# Tuning an antibody Fv against a charged patch of Elongin-B

How do you bind a surface that carries both signs of charge and only a little exposed hydrophobic area? This site on Elongin-B, much of it loop, places a valine and a phenylalanine among acidic residues, with arginines and a lysine nearby. An antibody has to cover the nonpolar part while competing with water for the charged groups around it.

Nothing here is measured in a lab: the structures are computed, and each effect is judged from the predicted interface.

Target sequence: TDVFLMIRRHKTTIFTDAKESSTVFELKRIVEGILKRPPDEQRLYKDDQLLDDSKTLGECGFTSQTARPQAPATVGLAFRADDVFETLRIESFSSPPELPDVMKPQDSGSGTNEQAVQ

Starting Fv: VH: QVQLQQSGPRLVRPSQTLSLTCAISGDSVSNDEYAWSWIRQSPSRGLEWLGRTYYDDKWQDDYAVSVKSRITVNPDTSRNQFTLQLNSVTPEDTALYYCARSFASTIPGFGVLPYWGQGTLVTVSS VL: QSALTQPASVSGSPGQSITISCTGTSSEVKNYKSVSWYQQHPDKAPKVLLYEVSERRSGVSSRFSGSKSGNTASLTISGLQAEDQADYHCSSFTSSGQLVFGGGTKLTVL

A model of the two together, with the target as the first chain:
Amino acid sequence: TDVFLMIRRHKTTIFTDAKESSTVFELKRIVEGILKRPPDEQRLYKDDQLLDDSKTLGECGFTSQTARPQAPATVGLAFRADDVFETLRIESFSSPPELPDVMKPQDSGSGTNEQAVQ
Amino acid sequence: QVQLQQSGPRLVRPSQTLSLTCAISGDSVSNDEYAWSWIRQSPSRGLEWLGRTYYDDKWQDDYAVSVKSRITVNPDTSRNQFTLQLNSVTPEDTALYYCARSFASTIPGFGVLPYWGQGTLVTVSS
Amino acid sequence: QSALTQPASVSGSPGQSITISCTGTSSEVKNYKSVSWYQQHPDKAPKVLLYEVSERRSGVSSRFSGSKSGNTASLTISGLQAEDQADYHCSSFTSSGQLVFGGGTKLTVL
């Protein structure tokens, strides 16, 4: 089962999909590919809650019903620098974000793992 | 790999302006990931955070209440540095002054100061 | 602005455990994970040991641990070593968002 996510830090948003059975660590590898920060420099959050690398996204509360293509769930992201982690900070959108094509309504499935950064 | 190099006079007369510079290499003062702070340390008052500057859509600053009427922290993007100006100094302003880099945040005390410059001892006397 | 209260000095022998307290208001300690601890050797800038009450800076020994109870945060150093002899400072923020430090604690290793 697929979950659709916005991974957000400061003014950056990454749109991606993942399996409910994927681990938090695997999501950090997606972030690494895009933002070039290794998993040990990342913290991921659901709301205020720091997520454990070994948990699945489903175990963290992300479900296909609440993390949908047209209404993706938010994953907070914080980085480590100078040997400490920053406090989680997500800027508000000034306007609704434009969703990637794979997360828009379609007549037939086109699901693939796709990332987009805004 | 970031380095903070402090400079400035070590003796300032009362009523004058204390001015210190912190030069940055390995990063940009305009990097909106970070805030740039000044802290001082004296035997009588210990460590005191003085203020910071950071970029968030425009230059922002936050100053400690105790010095707010006398302090300015200025970024200088062309020289890649930031400065402390403290007006109308008295001998009570004698201290070891540090510059520091931290993550930018909306609350100055909501973070930690993980990276400090080497310190500059400034004496205020006639 | 208010200062966090620390004991002026603490001493211990090699191998012992010691605890340094940092007491403030509810906004400075109880309500948030905002307390940090710095170690300062003579003629050196402070170096962060812990932040968010109990998070160690990367590379800091697990001999250093942090906790809080009510309005008091604590730094515990186990297995005390000679190089632990230094000044220790806590920090947090006030209800108005000002960064404040404690008065510092001189640790002597006997």

HC and LC mark the binder's heavy and light chains. Numbering is sequential along each chain, with no antibody scheme applied. Each mutant is made from, and compared with, the best design so far, which I call the working design.

## HC E33D + LC Y51H

HC Glu33, in CDR-H1, forms a salt bridge with target Arg9 but sits near target Glu86. LC Tyr51, a framework residue, rests against target Val84 and Phe85 and hydrogen-bonds to the Phe85 backbone.

In this model, the pair appears to leave the Fv far worse at binding, so the starting design stays. No reliable pose emerges, and this mutant alone cannot tell us which mutation is responsible.

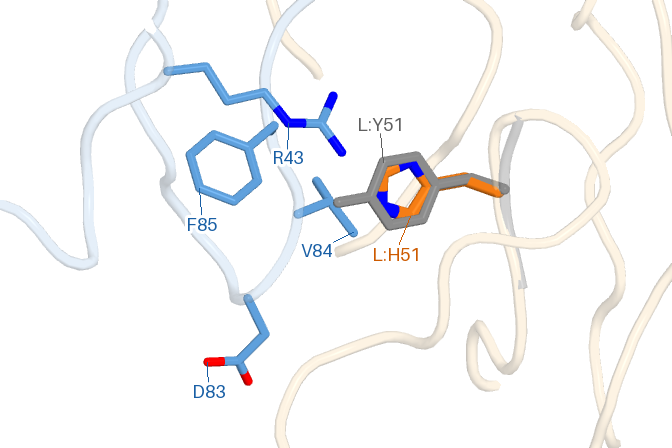
LC Y51H laid onto the earlier design's pose near target Arg43, Asp83, Val84 and Phe85, with the old side chain gray, the new one orange and target residues blue. Here and below, any dashes link polar atoms that lie close in one sampled model; the discussion ignores those that don't recur across predictions.

## HC E33D+Q60H

The same shortening of HC Glu33, the partner of target Arg9, now comes with a change at HC Gln60, a CDR-H2 residue with no lasting target contact. Their predicted effect is to strengthen binding, and both enter the working design.

HC Asp33 keeps the salt bridge, adds a hydrogen bond to target His10 and no longer sits close to target Glu86. HC His60 stays off the interface, while LC Ser58 gains a hydrogen bond to the target Asp83 backbone. A better-placed carboxylate is a plausible cause, though it is not isolated. The result also points to LC Y51H as the likelier problem in the previous mutant.

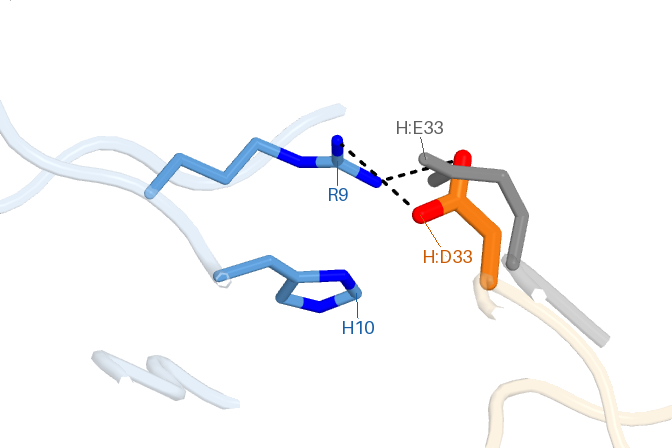
HC E33D with target Arg9 and His10.

## LC Y51D+R57D

LC Tyr51 covers target Val84 and Phe85. LC Arg57, in CDR-L2, lies along target Asp83 and Val84 and pairs with the Asp83 charge. With aspartate at both positions, the modelled complex appears far less stable than the working design, and neither is kept.

The Fv cannot be placed with confidence. Removing nonpolar cover while bringing negative charges toward an acidic loop probably hurts on both counts.

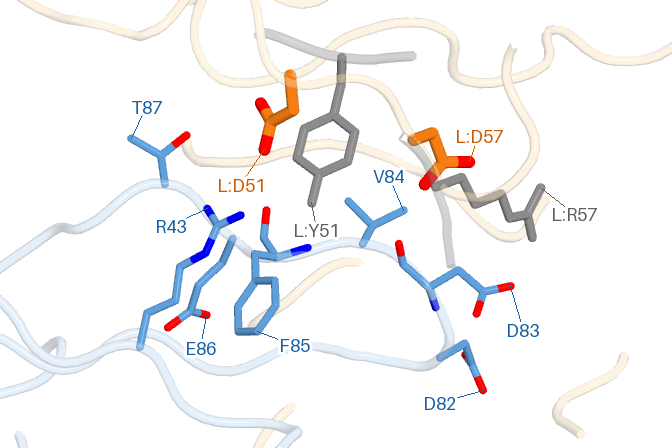
LC Y51D+R57D with target Arg43 and the stretch from Asp82 to Thr87.

## LC Y51L+R57Y

Here the same two residues on the target's Asp83 to Phe85 stretch get uncharged replacements. The predicted outcome is a large loss of affinity, so the working design is unchanged.

Again there is no trustworthy pose to inspect. Leucine cannot make the tyrosine's side-chain hydrogen bond, and tyrosine cannot make the arginine's salt bridge, so either change could contribute.

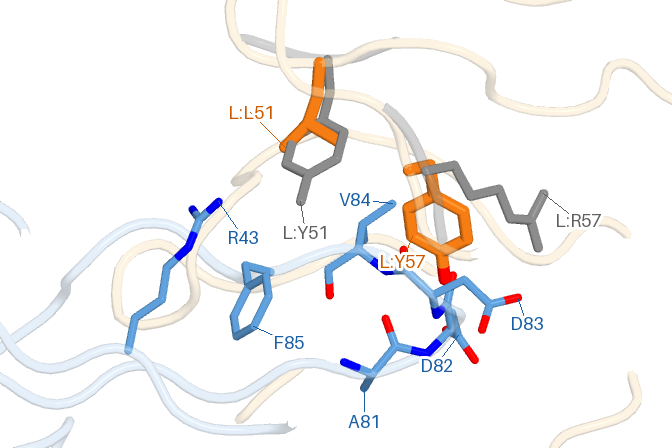
LC Y51L+R57Y laid onto the earlier design's pose, with target Arg43 and Ala81 through Phe85.

## LC Y32L

LC Tyr32 sits in CDR-L1 and has no consistent contact with the target. In the model, leucine appears to make the Fv a better binder, and it is carried forward.

LC Leu32 has no steady partner on the target either. The gain belongs to this single mutation, but the contacts do not explain it.

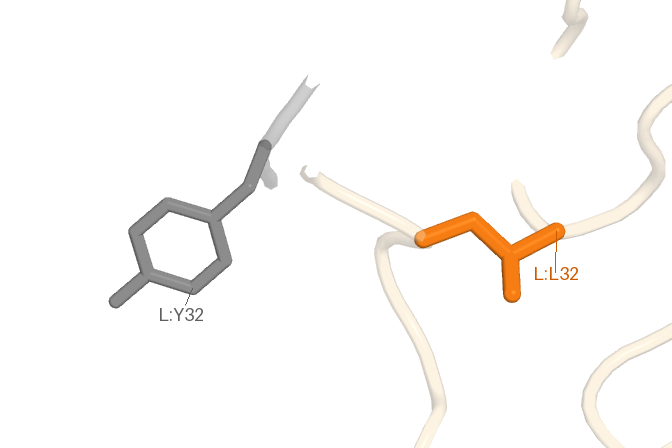
LC Y32L, with the old binder laid onto the new pose and no target residue near enough to draw.

## HC D32R

HC Asp32, in CDR-H1, only grazes target Lys11 and Arg89. Reversing its charge is predicted to weaken binding, so the aspartate stays.

HC Arg32 ends up near the positive charge of target Lys11, which suggests repulsion. Elsewhere, LC Tyr51 loses its packing against target Phe85. Charge can matter even for a residue at the rim of an interface.

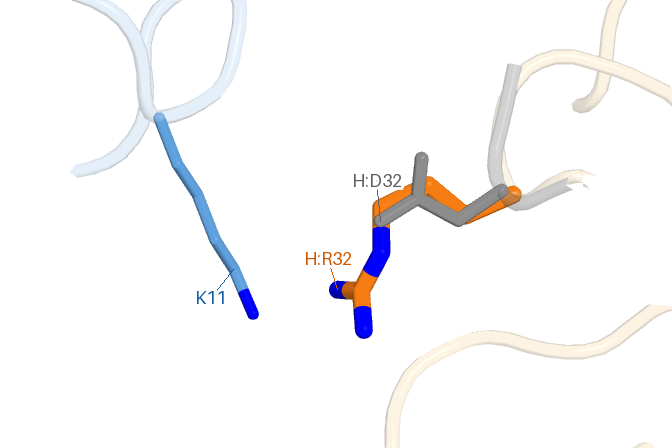
HC D32R beside target Lys11.

## HC T106D + LC R57S

HC Thr106, in CDR-H3, makes no regular target contact, whereas LC Arg57 has its salt bridge to target Asp83 and packs against Asp83 and Val84. Carrying both mutations, the computed complex appears more stable, and it becomes the working design.

LC Ser57 hydrogen-bonds to the target Asp83 backbone, and HC Asp106 just reaches target Arg89. HC Asp33 gains packing against target His10, while HC Val112 eases away from target Val84. Either the new backbone bond or the extra acid near a basic residue might account for the gain.

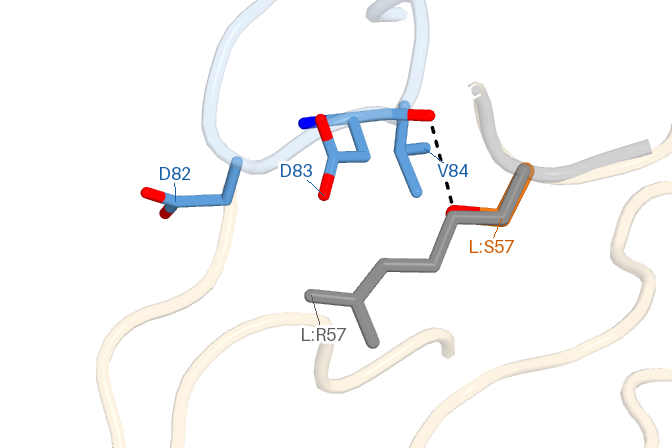
LC R57S with target Asp82, Asp83 and Val84.

## HC P114Y + LC S57H

HC Pro114, in CDR-H3, nestles against target Asp82 and Val84, and LC Ser57 holds the Asp83 backbone between them. For this pair, the prediction is a large loss of affinity, and both are dropped.

No dependable pose results. My inference is that one or both of the new rings crowd the target loop.

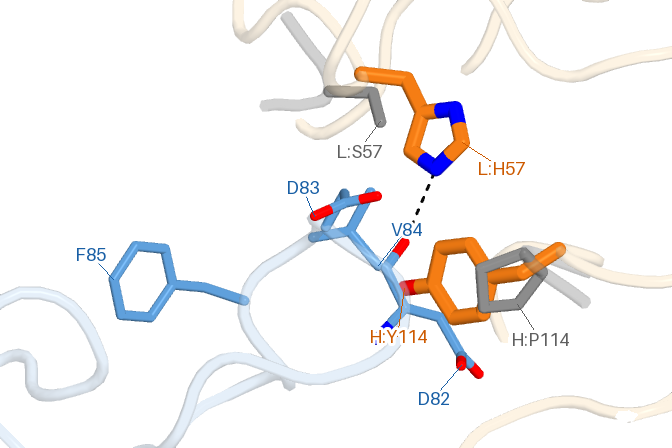
HC P114Y + LC S57H with target Asp82 through Phe85.

## HC F110H + LC S57R

HC Phe110 touches target Thr87 in the starting design but has no steady contact in the working design. The second mutation trades LC Ser57 and its backbone bond for the original arginine. As modelled, the Fv binds about as well as before, and the working design stays.

HC His110 finds no regular partner. LC Arg57 recovers its packing and its salt bridge to target Asp83, while LC Ser58 loses its hydrogen bond to target Arg80. These changes may offset each other, which cautions against crediting serine alone for the earlier gain.

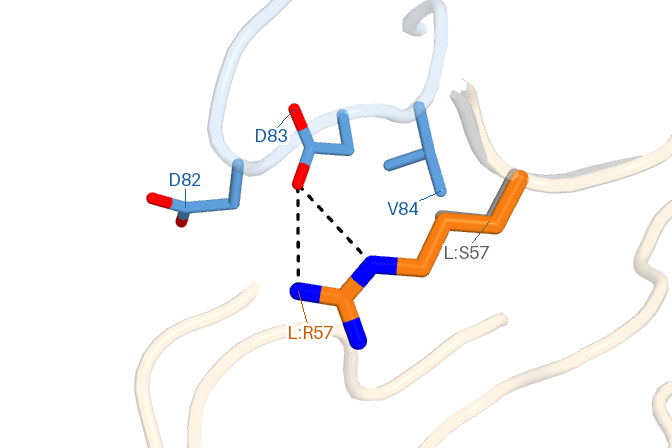
LC S57R with target Asp82, Asp83 and Val84.

## LC Y51D+S58K

LC Tyr51 now packs against target Val84 and bonds to the Phe85 backbone. LC Ser58 hydrogen-bonds to target Arg80 and lies against Asp83, with a bond between their backbones. The expected effect of replacing both is weaker binding, so neither is adopted.

The pose shifts. LC Asp51 pairs with target Arg43, and LC Lys58 keeps the Asp83 contacts but not the Arg80 bond. HC Asp56 and Ala104 pick up target Arg89, and HC Phe103 reaches target Thr87. However, HC Asp32 loses target Lys11, and HC Asp33 loses target Arg9 and His10. The new contacts apparently fail to repay those given up.

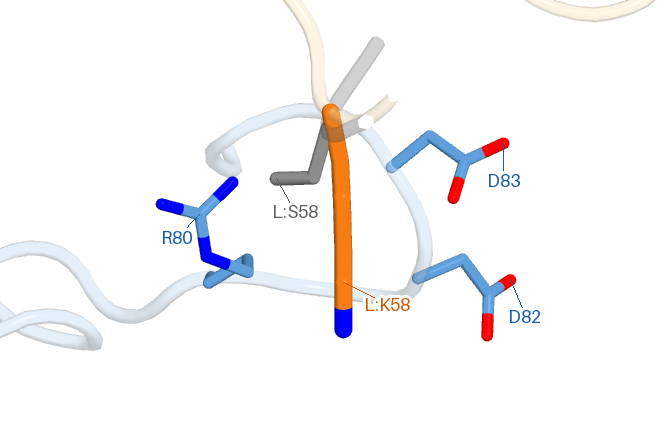
LC S58K with target Arg80, Asp82 and Asp83.

## LC S57N

This mutant changes only LC Ser57, the partner of the target Asp83 backbone, to a somewhat larger polar residue. With asparagine there, the predicted complex appears far less stable, and serine is retained.

LC Asn57 packs against target Asp83 and Val84 but lacks the backbone bond. HC Val112 regains target Val84, while HC Asp33 loses its packing on target His10 and LC Ser58 its bond to target Arg80. Arginine also displaces that Arg80 bond, so this loss is not a sufficient explanation. Perhaps asparagine suffers because it supplies neither serine's hydrogen bond nor arginine's salt bridge.

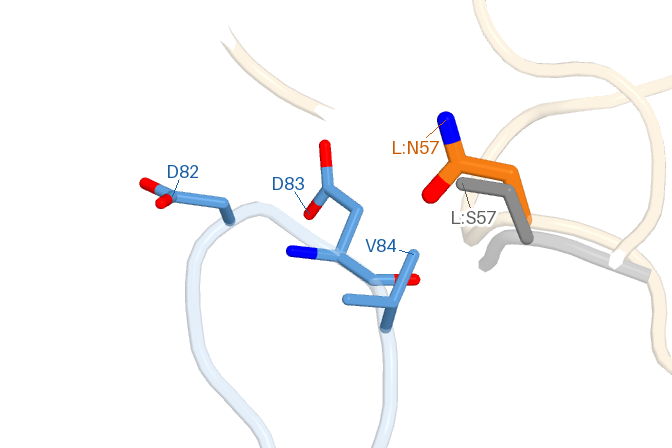
LC S57N with target Asp82, Asp83 and Val84.

## HC V112P + LC S57R

HC Val112, in CDR-H3, only brushes target Val84, and LC Ser57 bonds to the target Asp83 backbone. The predicted outcome is essentially no change in affinity, so the working design stands.

HC Pro112 packs against target Val84, and LC Arg57 again bridges to target Asp83. In exchange, the Fv loses the HC Asp32 salt bridge to target Lys11, the HC Asp33 packing on target His10 and the LC Ser58 bond to target Arg80. It looks like another even trade.

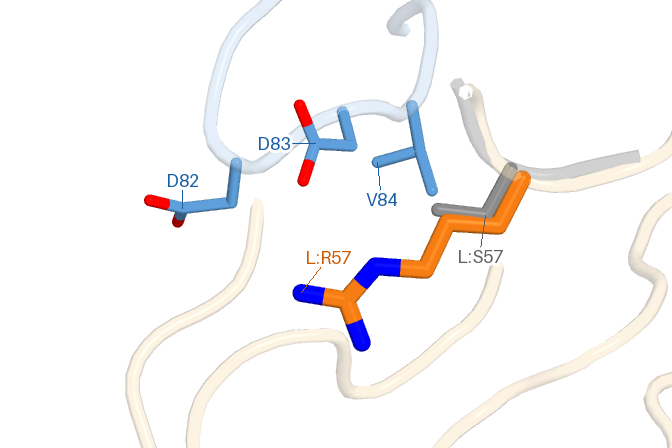
LC S57R next to target Asp82, Asp83 and Val84.

## HC P114R + LC S58K

Positive side chains replace HC Pro114, which sits against target Asp82 and Val84, and LC Ser58, which engages target Arg80 and Asp83. In this model, the pair appears to leave the Fv much worse at binding, and it is set aside.

HC Arg114 forms a salt bridge with target Asp83 but gives up Val84, which HC Val112 now packs against. LC Lys58 keeps the backbone bond while putting its charge beside target Arg80. That repulsion and the loss of proline's compact fit probably outweigh the new salt bridge.

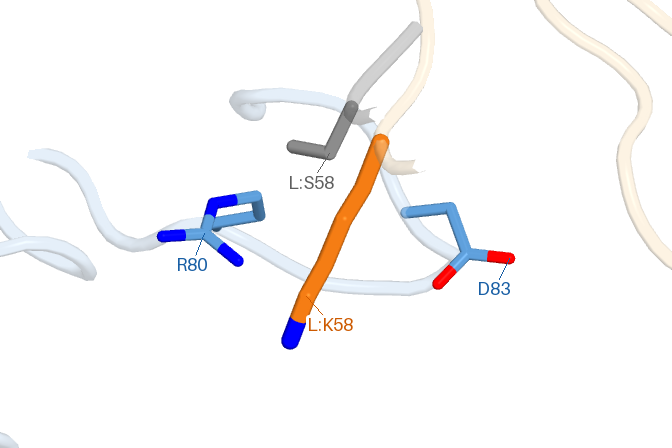
LC S58K with target Arg80 and Asp83.

## LC Y51W+S57H

LC Tyr51 and Ser57 hydrogen-bond to the target backbone at Phe85 and Asp83 respectively, and both are enlarged here. The computed effect is to weaken binding severely, so neither mutation is kept.

No convincing pose is found. Bulkier side chains may be unable to meet the geometry of those backbone bonds, though the two mutations cannot be separated.

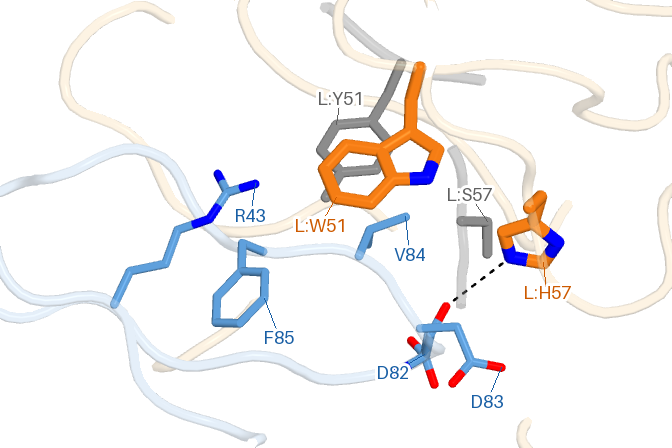
LC Y51W+S57H with target Arg43 and Asp82 through Phe85.

## HC D57T

HC Asp57, in CDR-H2, forms a salt bridge with target Lys11. Carrying threonine instead, the modelled complex appears about as stable as the working design, which keeps its aspartate.

HC Thr57 makes only glancing contact with the lysine. The bridge is probably dispensable because HC Asp32 and Asp56 also pair with target Lys11 in the working design.

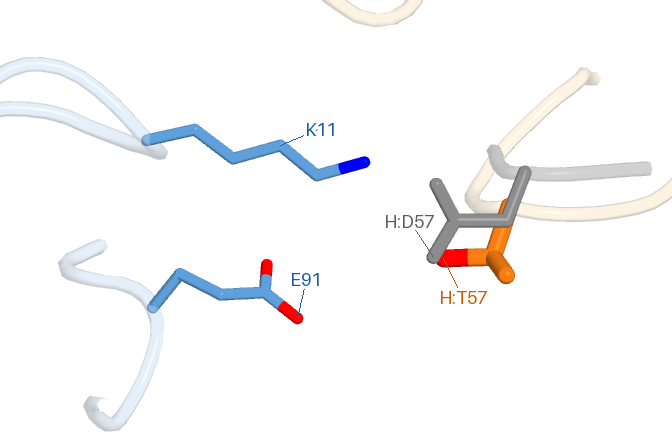
HC D57T with target Lys11 and Glu91.

## The best design: HC E33D+Q60H+T106D with LC Y32L+R57S

The best of the series is the working design reached with HC T106D + LC R57S. It is predicted to bind far better than the starting Fv, although confidence in its modelled interface is only moderate.

Final Fv: VH: QVQLQQSGPRLVRPSQTLSLTCAISGDSVSNDDYAWSWIRQSPSRGLEWLGRTYYDDKWHDDYAVSVKSRITVNPDTSRNQFTLQLNSVTPEDTALYYCARSFASDIPGFGVLPYWGQGTLVTVSS VL: QSALTQPASVSGSPGQSITISCTGTSSEVKNLKSVSWYQQHPDKAPKVLLYEVSERSSGVSSRFSGSKSGNTASLTISGLQAEDQADYHCSSFTSSGQLVFGGGTKLTVL

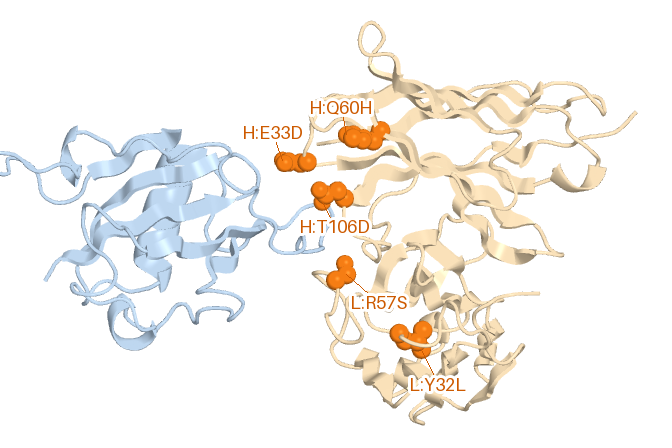
The whole final complex, with the target pale blue, the binder pale orange and the side chains that differ from the start as orange spheres.

## What this site wants from a binder

The predictions favor close cover of the target loop from Ala81 to Glu86. Aromatic HC Tyr34, Phe103 and Tyr115, compact HC Pro114 and LC Tyr51 supply it, while HC Arg101 pairs with target Asp82. Of these, only HC Pro114 and LC Tyr51 are varied. Every mutant that replaces either fares worse, although each carries a second mutation.

Opposite the target's basic residues, the predictions favor acids: HC Asp33 at Arg9 and His10, HC Asp32 and Asp56 at Lys11, and LC Glu55 at Arg43. HC Asp57 can give way to threonine. In CDR-L2, they favor a small hydrogen-bonding serine at LC 58, and either serine or arginine at LC 57 to engage target Asp83.

They argue against asparagine at LC 57, against positive charge beside target Lys11 or Arg80, and against extra bulk at HC 114 or LC 51. Avoid judging a mutation by a new salt bridge alone, since mutants here gain one and still lose predicted affinity.